Biochemist: A histidine on a strand of this DUF1292 domain-containing protein sits amid a cluster of nanobody side chains, with acidic loops nearby.

The target sequence is: MQITTASLIVNPCDDEYDDMALLCCHSEDGELFSLTRFPDENEVEITIRDDKTHTVSSLKVTFSAERLLVEIDPADGNELDGHKVFEIHHSTSADELRDVEETLQIILENVGTYVSEIA

The starting nanobody is: QVQLQESGGGLVQAGGSLRLSCAASGNTSNILLTGWYRQAPGKEREFVASIFGNGGTNYADSVKGRFTISRDNAKNTVYLQMNSLKPEDTAVYYCAVIELQGPRRPEYYKYWGQGTQVTVSS

Here is the predicted structure of the unmutated complex.
Amino acid sequence: MQITTASLIVNPCDDEYDDMALLCCHSEDGELFSLTRFPDENEVEITIRDDKTHTVSSLKVTFSAERLLVEIDPADGNELDGHKVFEIHHSTSADELRDVEETLQIILENVGTYVSEIA
Amino acid sequence: QVQLQESGGGLVQAGGSLRLSCAASGNTSNILLTGWYRQAPGKEREFVASIFGNGGTNYADSVKGRFTISRDNAKNTVYLQMNSLKPEDTAVYYCAVIELQGPRRPEYYKYWGQGTQVTVSS
Repeated sequence: MQITTASLIVNPCDDEYDDMALLCCHSEDGELFSLTRFPDENEVEITIRDDKTHTVSSLKVTFSAERLLVEIDPADGNELDGHKVFEIHHSTSADELRDVEETLQIILENVGTYVSEIA
Repeated sequence: QVQLQESGGGLVQAGGSLRLSCAASGNTSNILLTGWYRQAPGKEREFVASIFGNGGTNYADSVKGRFTISRDNAKNTVYLQMNSLKPEDTAVYYCAVIELQGPRRPEYYKYWGQGTQVTVSS
């Protein structure tokens, strides 16, 4: 699944939602993509196309200044319209990239693999 | 629930400008983003622009450089400034919000306004 967005929006700890960590974006096609994590759980929730939501217990996320790559087990892709790879092309400003990286590390703690390609 | 009211549509000559407004009322505390969409006769609804609560914006390629989305938080109103209008911009313009709901698992709900007509004559 290919997504193009102007920026990634993050909240590392939303105390109104039990300290939920959030990464989301709104595509140039007008659709929401999000990753959410509750710190007391061992799952990440993925939302595509505004309202298709599935929780995964394993994923790999690669993050660079221009790209966010999310890879899930093929079995989980059946619940997300058959997609097992999500490639987000983003233009998030350079001074926000660190906040995105820190939020991703929170989201993926003990659940996924984080690969940083930030120089 | 959130109720949305669009305004500011009308008839304008090509090259002209219009400003659309989307006023939100009701329980607006959980709005994640507000977007503008449009639908021309015989076509599918298409994305125009969106703005997050923190100010991040997105635009469709067809409107970049001509349209600007902005927010007035005191009025709970999102604006779409449309400049350099073309006949192909003729459509019904819809405001939509995505709300983050749910007590534990966030649920995303999309609410639509009733639409406002924009007609650009050559």

How should I read the results?

Structural biologist: All structures and outcomes here are computed, and none is measured. Numbering runs sequentially along each chain, not by an antibody scheme. Each round mutates the template, our best binder so far, and is judged against it.

Biochemist: What does G102P in CDR3 do?

Structural biologist: The modelled interface improves, and this becomes the template. Glycine only grazes target Tyr17, whereas proline rests against it and may stiffen the loop. The backbone of binder Gln101 gains a hydrogen bond to that tyrosine, although binder Arg104 lets go of target Asp18 and Phe38.

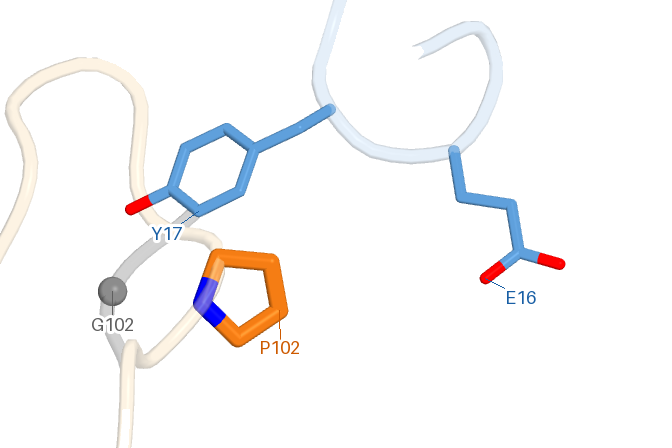
G102P beside target Glu16 and Tyr17, with the old residue gray, the new orange and the target's residues blue. Dashes in these pictures mark polar contacts in a single prediction; the description keeps to bonds found in a majority of the models.

Biochemist: What about L32A in CDR1 with G56D in CDR2?

Structural biologist: The modelled interface deteriorates sharply, leaving no reliable pose, so neither is kept. Binder Leu32 lies against the target's own Leu32, and binder Gly56 brushes target Ile9. Shrinking a hydrophobic side chain could hurt, as could placing a charge beside isoleucine, but this round cannot separate the effects.

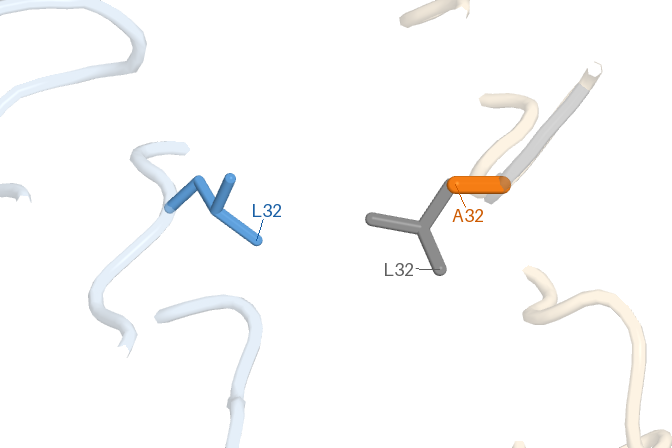
L32A near target Leu32, with the variant overlaid on the earlier pose.

Biochemist: And P103S in CDR3?

Structural biologist: It improves the modelled interface and is carried forward. Either residue only skims target Phe38, so direct contact doesn't explain it. Target Tyr17 now hydrogen-bonds to binder Asn30 instead of Gln101, perhaps because the loops settle differently.

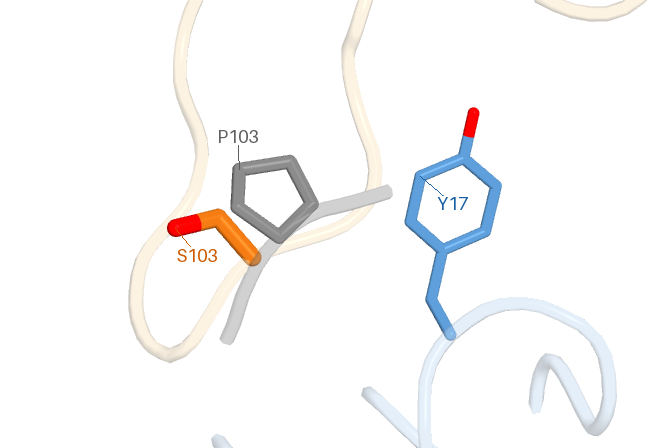
P103S shown with target Tyr17.

Biochemist: How does F52R in CDR2 fare?

Structural biologist: There is a large deterioration in the modelled interface, and the template stands. Phenylalanine covers target Ile9, Cys24, Cys25, His26 and Leu32, while the arginine variant cannot be placed with confidence. A flexible, charged side chain probably suits this largely nonpolar patch poorly.

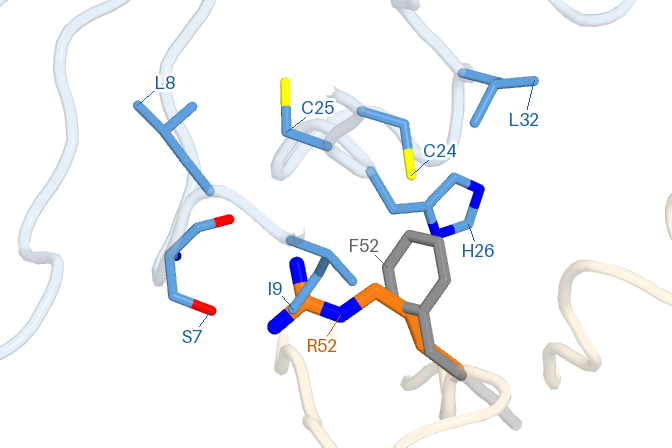
F52R overlaid on the earlier pose, near target Ile9, Cys24, Cys25, His26 and Leu32.

Biochemist: What happens with G56T?

Structural biologist: The modelled interface improves, so Thr56 joins the template. Where glycine hardly reaches target Ile9, threonine nestles against it, plausibly supplying nonpolar surface without adding a charge.

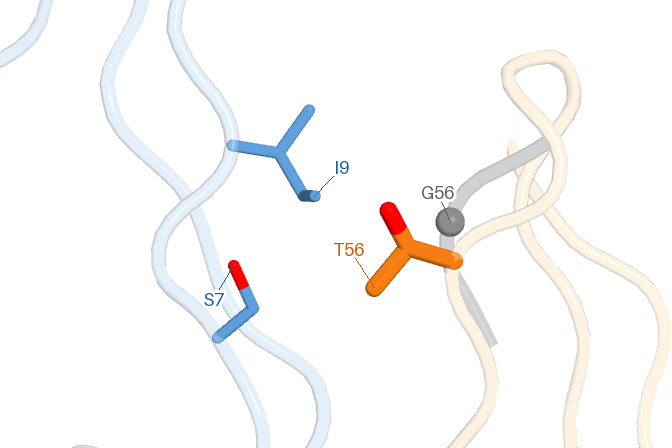
G56T beside target Ser7 and Ile9.

Biochemist: And R105G in CDR3?

Structural biologist: The modelled interface is essentially unchanged, and Arg105 stays. Arginine and glycine alike make only glancing contact with target Phe38, so there seems little to lose in this template.

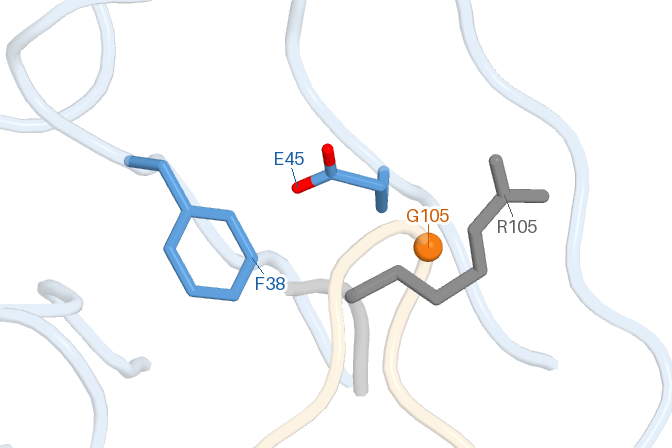
R105G with target Phe38 and Glu45.

Biochemist: What does L33F in CDR1 give?

Structural biologist: The modelled interface deteriorates badly, so Leu33 remains. Leucine leans on target His26, and phenylalanine also reaches target Ile9, Cys24 and Leu32. However, binder Phe52 loses target Cys25 and His26, and binder Leu32 loses target Leu32. The larger ring appears to win its contacts by crowding out its neighbours.

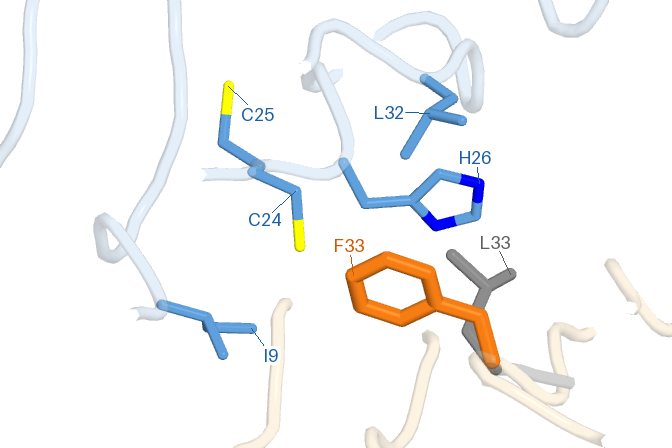
L33F among target Ile9, Cys24, Cys25, His26 and Leu32.

Biochemist: How about N30S, in the same loop?

Structural biologist: The modelled interface holds steady, and the template is retained. By now binder Asn30 only brushes target Tyr17, and serine has no lasting contact. That suggests the earlier hydrogen bond is dispensable.

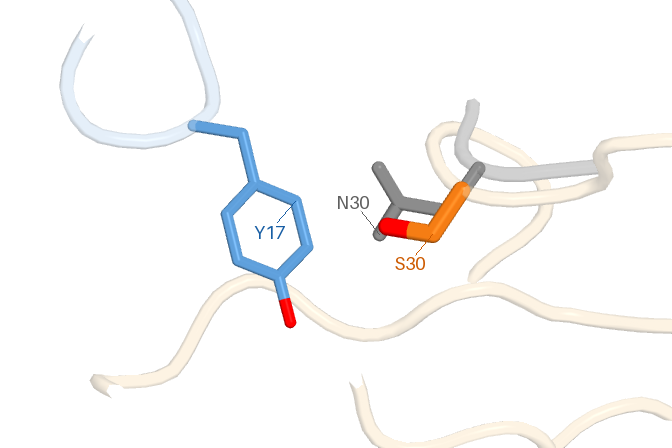
N30S near target Tyr17.

Biochemist: What comes of reversing a CDR3 charge with E107R?

Structural biologist: It leaves the modelled interface about the same and is not adopted. Glutamate has no stable partner on the target, while arginine forms a salt bridge with target Glu45. Such bridges compete with water, which may be why this one brings no clear gain.

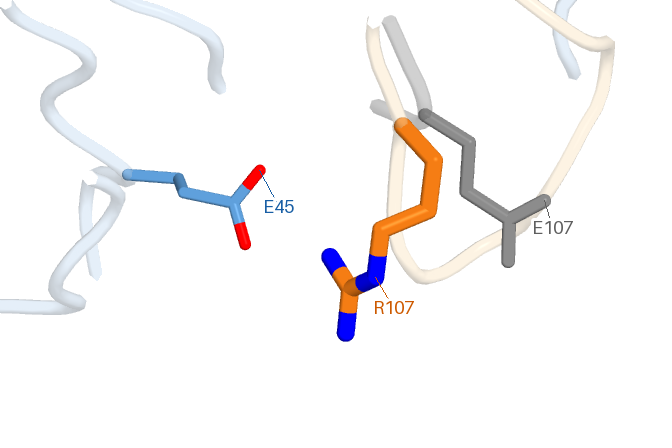
E107R beside target Glu45.

Biochemist: And N58S in CDR2?

Structural biologist: Here the modelled interface deteriorates, and Asn58 is kept. Asparagine hydrogen-bonds to target Thr5 and the backbone of target Ala6, and lies against target His26. Serine merely grazes the alanine and histidine, apparently too small to replace those interactions.

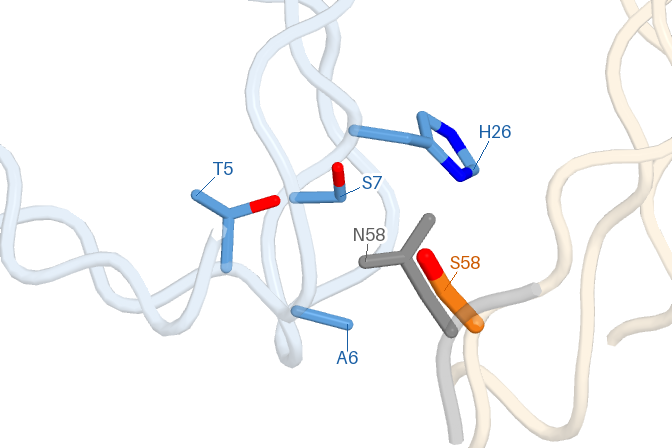
N58S with target Thr5, Ala6, Ser7 and His26.

Biochemist: What about R104S in CDR3?

Structural biologist: No real change shows in the modelled interface, so the template stays. A salt bridge to target Glu41 gives way to a light touch on target Phe38, implying that the bridge contributes little.

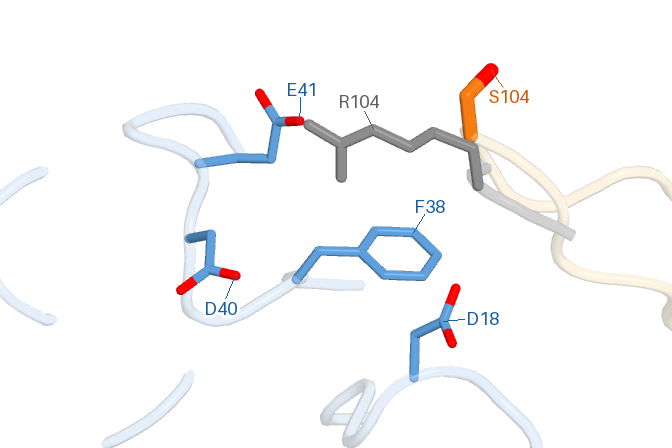
R104S near target Asp18, Phe38, Asp40 and Glu41.

Biochemist: Suppose E107R comes together with Y109T, also in CDR3?

Structural biologist: The modelled interface improves, and both enter the template. Unlike glutamate, Arg107 lies against target Met20 and pairs with target Glu45. Binder Leu100 and Pro102 also reach that methionine, and binder Arg105 that glutamate. In exchange, binder Leu32 and Ile98 part from target Leu32 and Asp50 respectively, and binder Leu100 loses its backbone hydrogen bond to target Tyr17.

Neither tyrosine nor threonine at binder position 109 steadily touches the target. Since E107R alone is neutral, Y109T may help by reshaping the loop, though its effect without Arg107 is unknown.

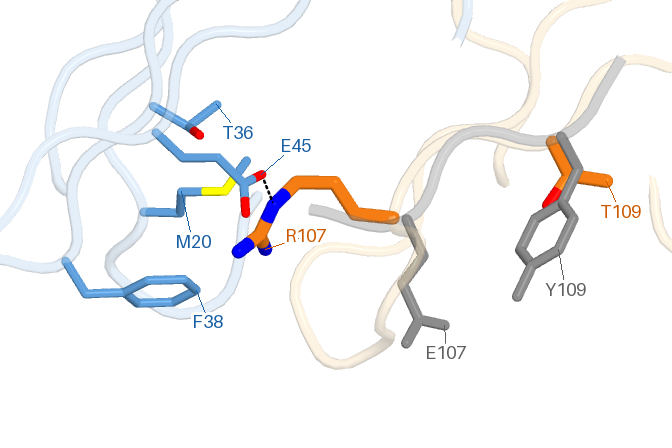
E107R and Y109T with target Met20, Thr36, Phe38 and Glu45.

Biochemist: How do P102A and S103G fare together?

Structural biologist: The pair makes the modelled interface deteriorate and is dropped. Proline sits against target Tyr17 and Met20, whereas alanine just skims the tyrosine. Binder position 103 stays peripheral. Binder Arg107 loses target Met20 and Glu45, and binder Tyr108 loses its packing against target Ser34, despite new contacts from binder Leu32, Ile98 and Pro106. Either mutation could loosen the loop, so neither takes the blame alone.

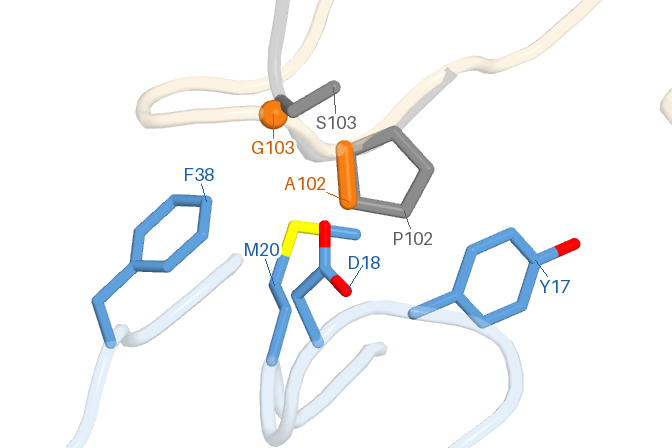
P102A and S103G near target Tyr17, Asp18, Met20 and Phe38.

Biochemist: And L100V in CDR3?

Structural biologist: The modelled interface is much the same, and Leu100 stays. The shorter valine keeps target Tyr17, but both it and binder Pro102 lose target Met20. Binder Leu32 regains target Leu32, which may compensate.

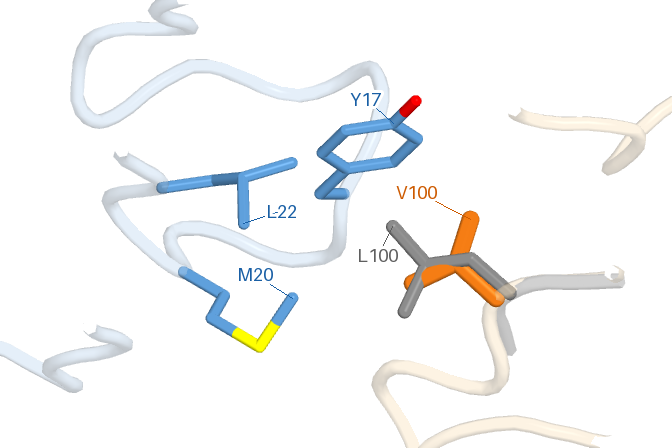
L100V beside target Tyr17, Met20 and Leu22.

Biochemist: What does N58T do?

Structural biologist: The modelled interface neither improves nor deteriorates appreciably, so the template stands. Threonine gives up asparagine's contacts with target Thr5, Ala6 and His26 and settles against target Glu28. The hydrogen bonds therefore look replaceable if another contact takes over, which threonine manages and serine does not.

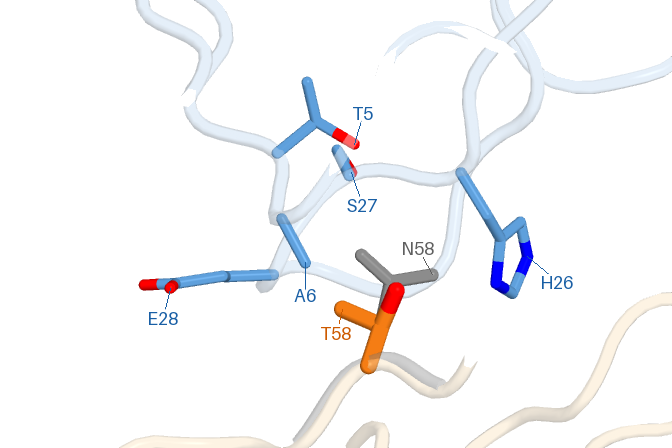
N58T with target Thr5, Ala6, His26, Ser27 and Glu28.

Biochemist: Which design comes out best overall?

Structural biologist: The one carrying G56T, G102P, P103S, E107R and Y109T. Its modelled interface is greatly improved over the start and is predicted with confidence.

Its sequence is: QVQLQESGGGLVQAGGSLRLSCAASGNTSNILLTGWYRQAPGKEREFVASIFGNGTTNYADSVKGRFTISRDNAKNTVYLQMNSLKPEDTAVYYCAVIELQPSRRPRYTKYWGQGTQVTVSS

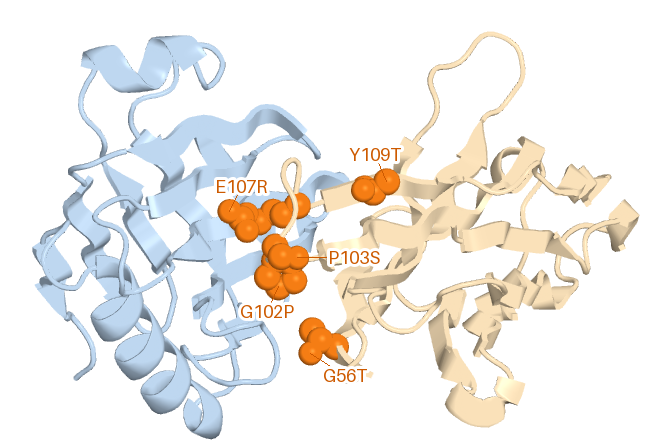
The final complex, with the target pale blue, the binder pale orange and side chains that differ from the start as orange spheres.

Biochemist: So what does this target want from a binder?

Structural biologist: The predictions favor a close fit around target His26. Binder Leu33, Phe47 and Phe52 surround it, and binder Tyr37 and Ser50 hydrogen-bond to it, although of these only positions 33 and 52 are probed. On the binder, they favor leucine at 33, phenylalanine at 52, threonine at 56 against target Ile9, and asparagine or threonine at 58.

In CDR3, they favor nonpolar contact with target Tyr17, from leucine or valine at 100 and proline at 102, along with Ser103 and the pairing of Arg107 with Thr109. Binder Tyr108 lies across target Leu32, Ser34 and Thr47, but no round tests it.

They argue against arginine at binder position 52, a bulky ring at 33, serine at 58, and the combinations L32A with G56D and P102A with S103G. Although the target is acidic, gaining or losing an isolated CDR3 salt bridge changes little, so predicted binding seems to depend more on fit and loop shape than on added positive charge.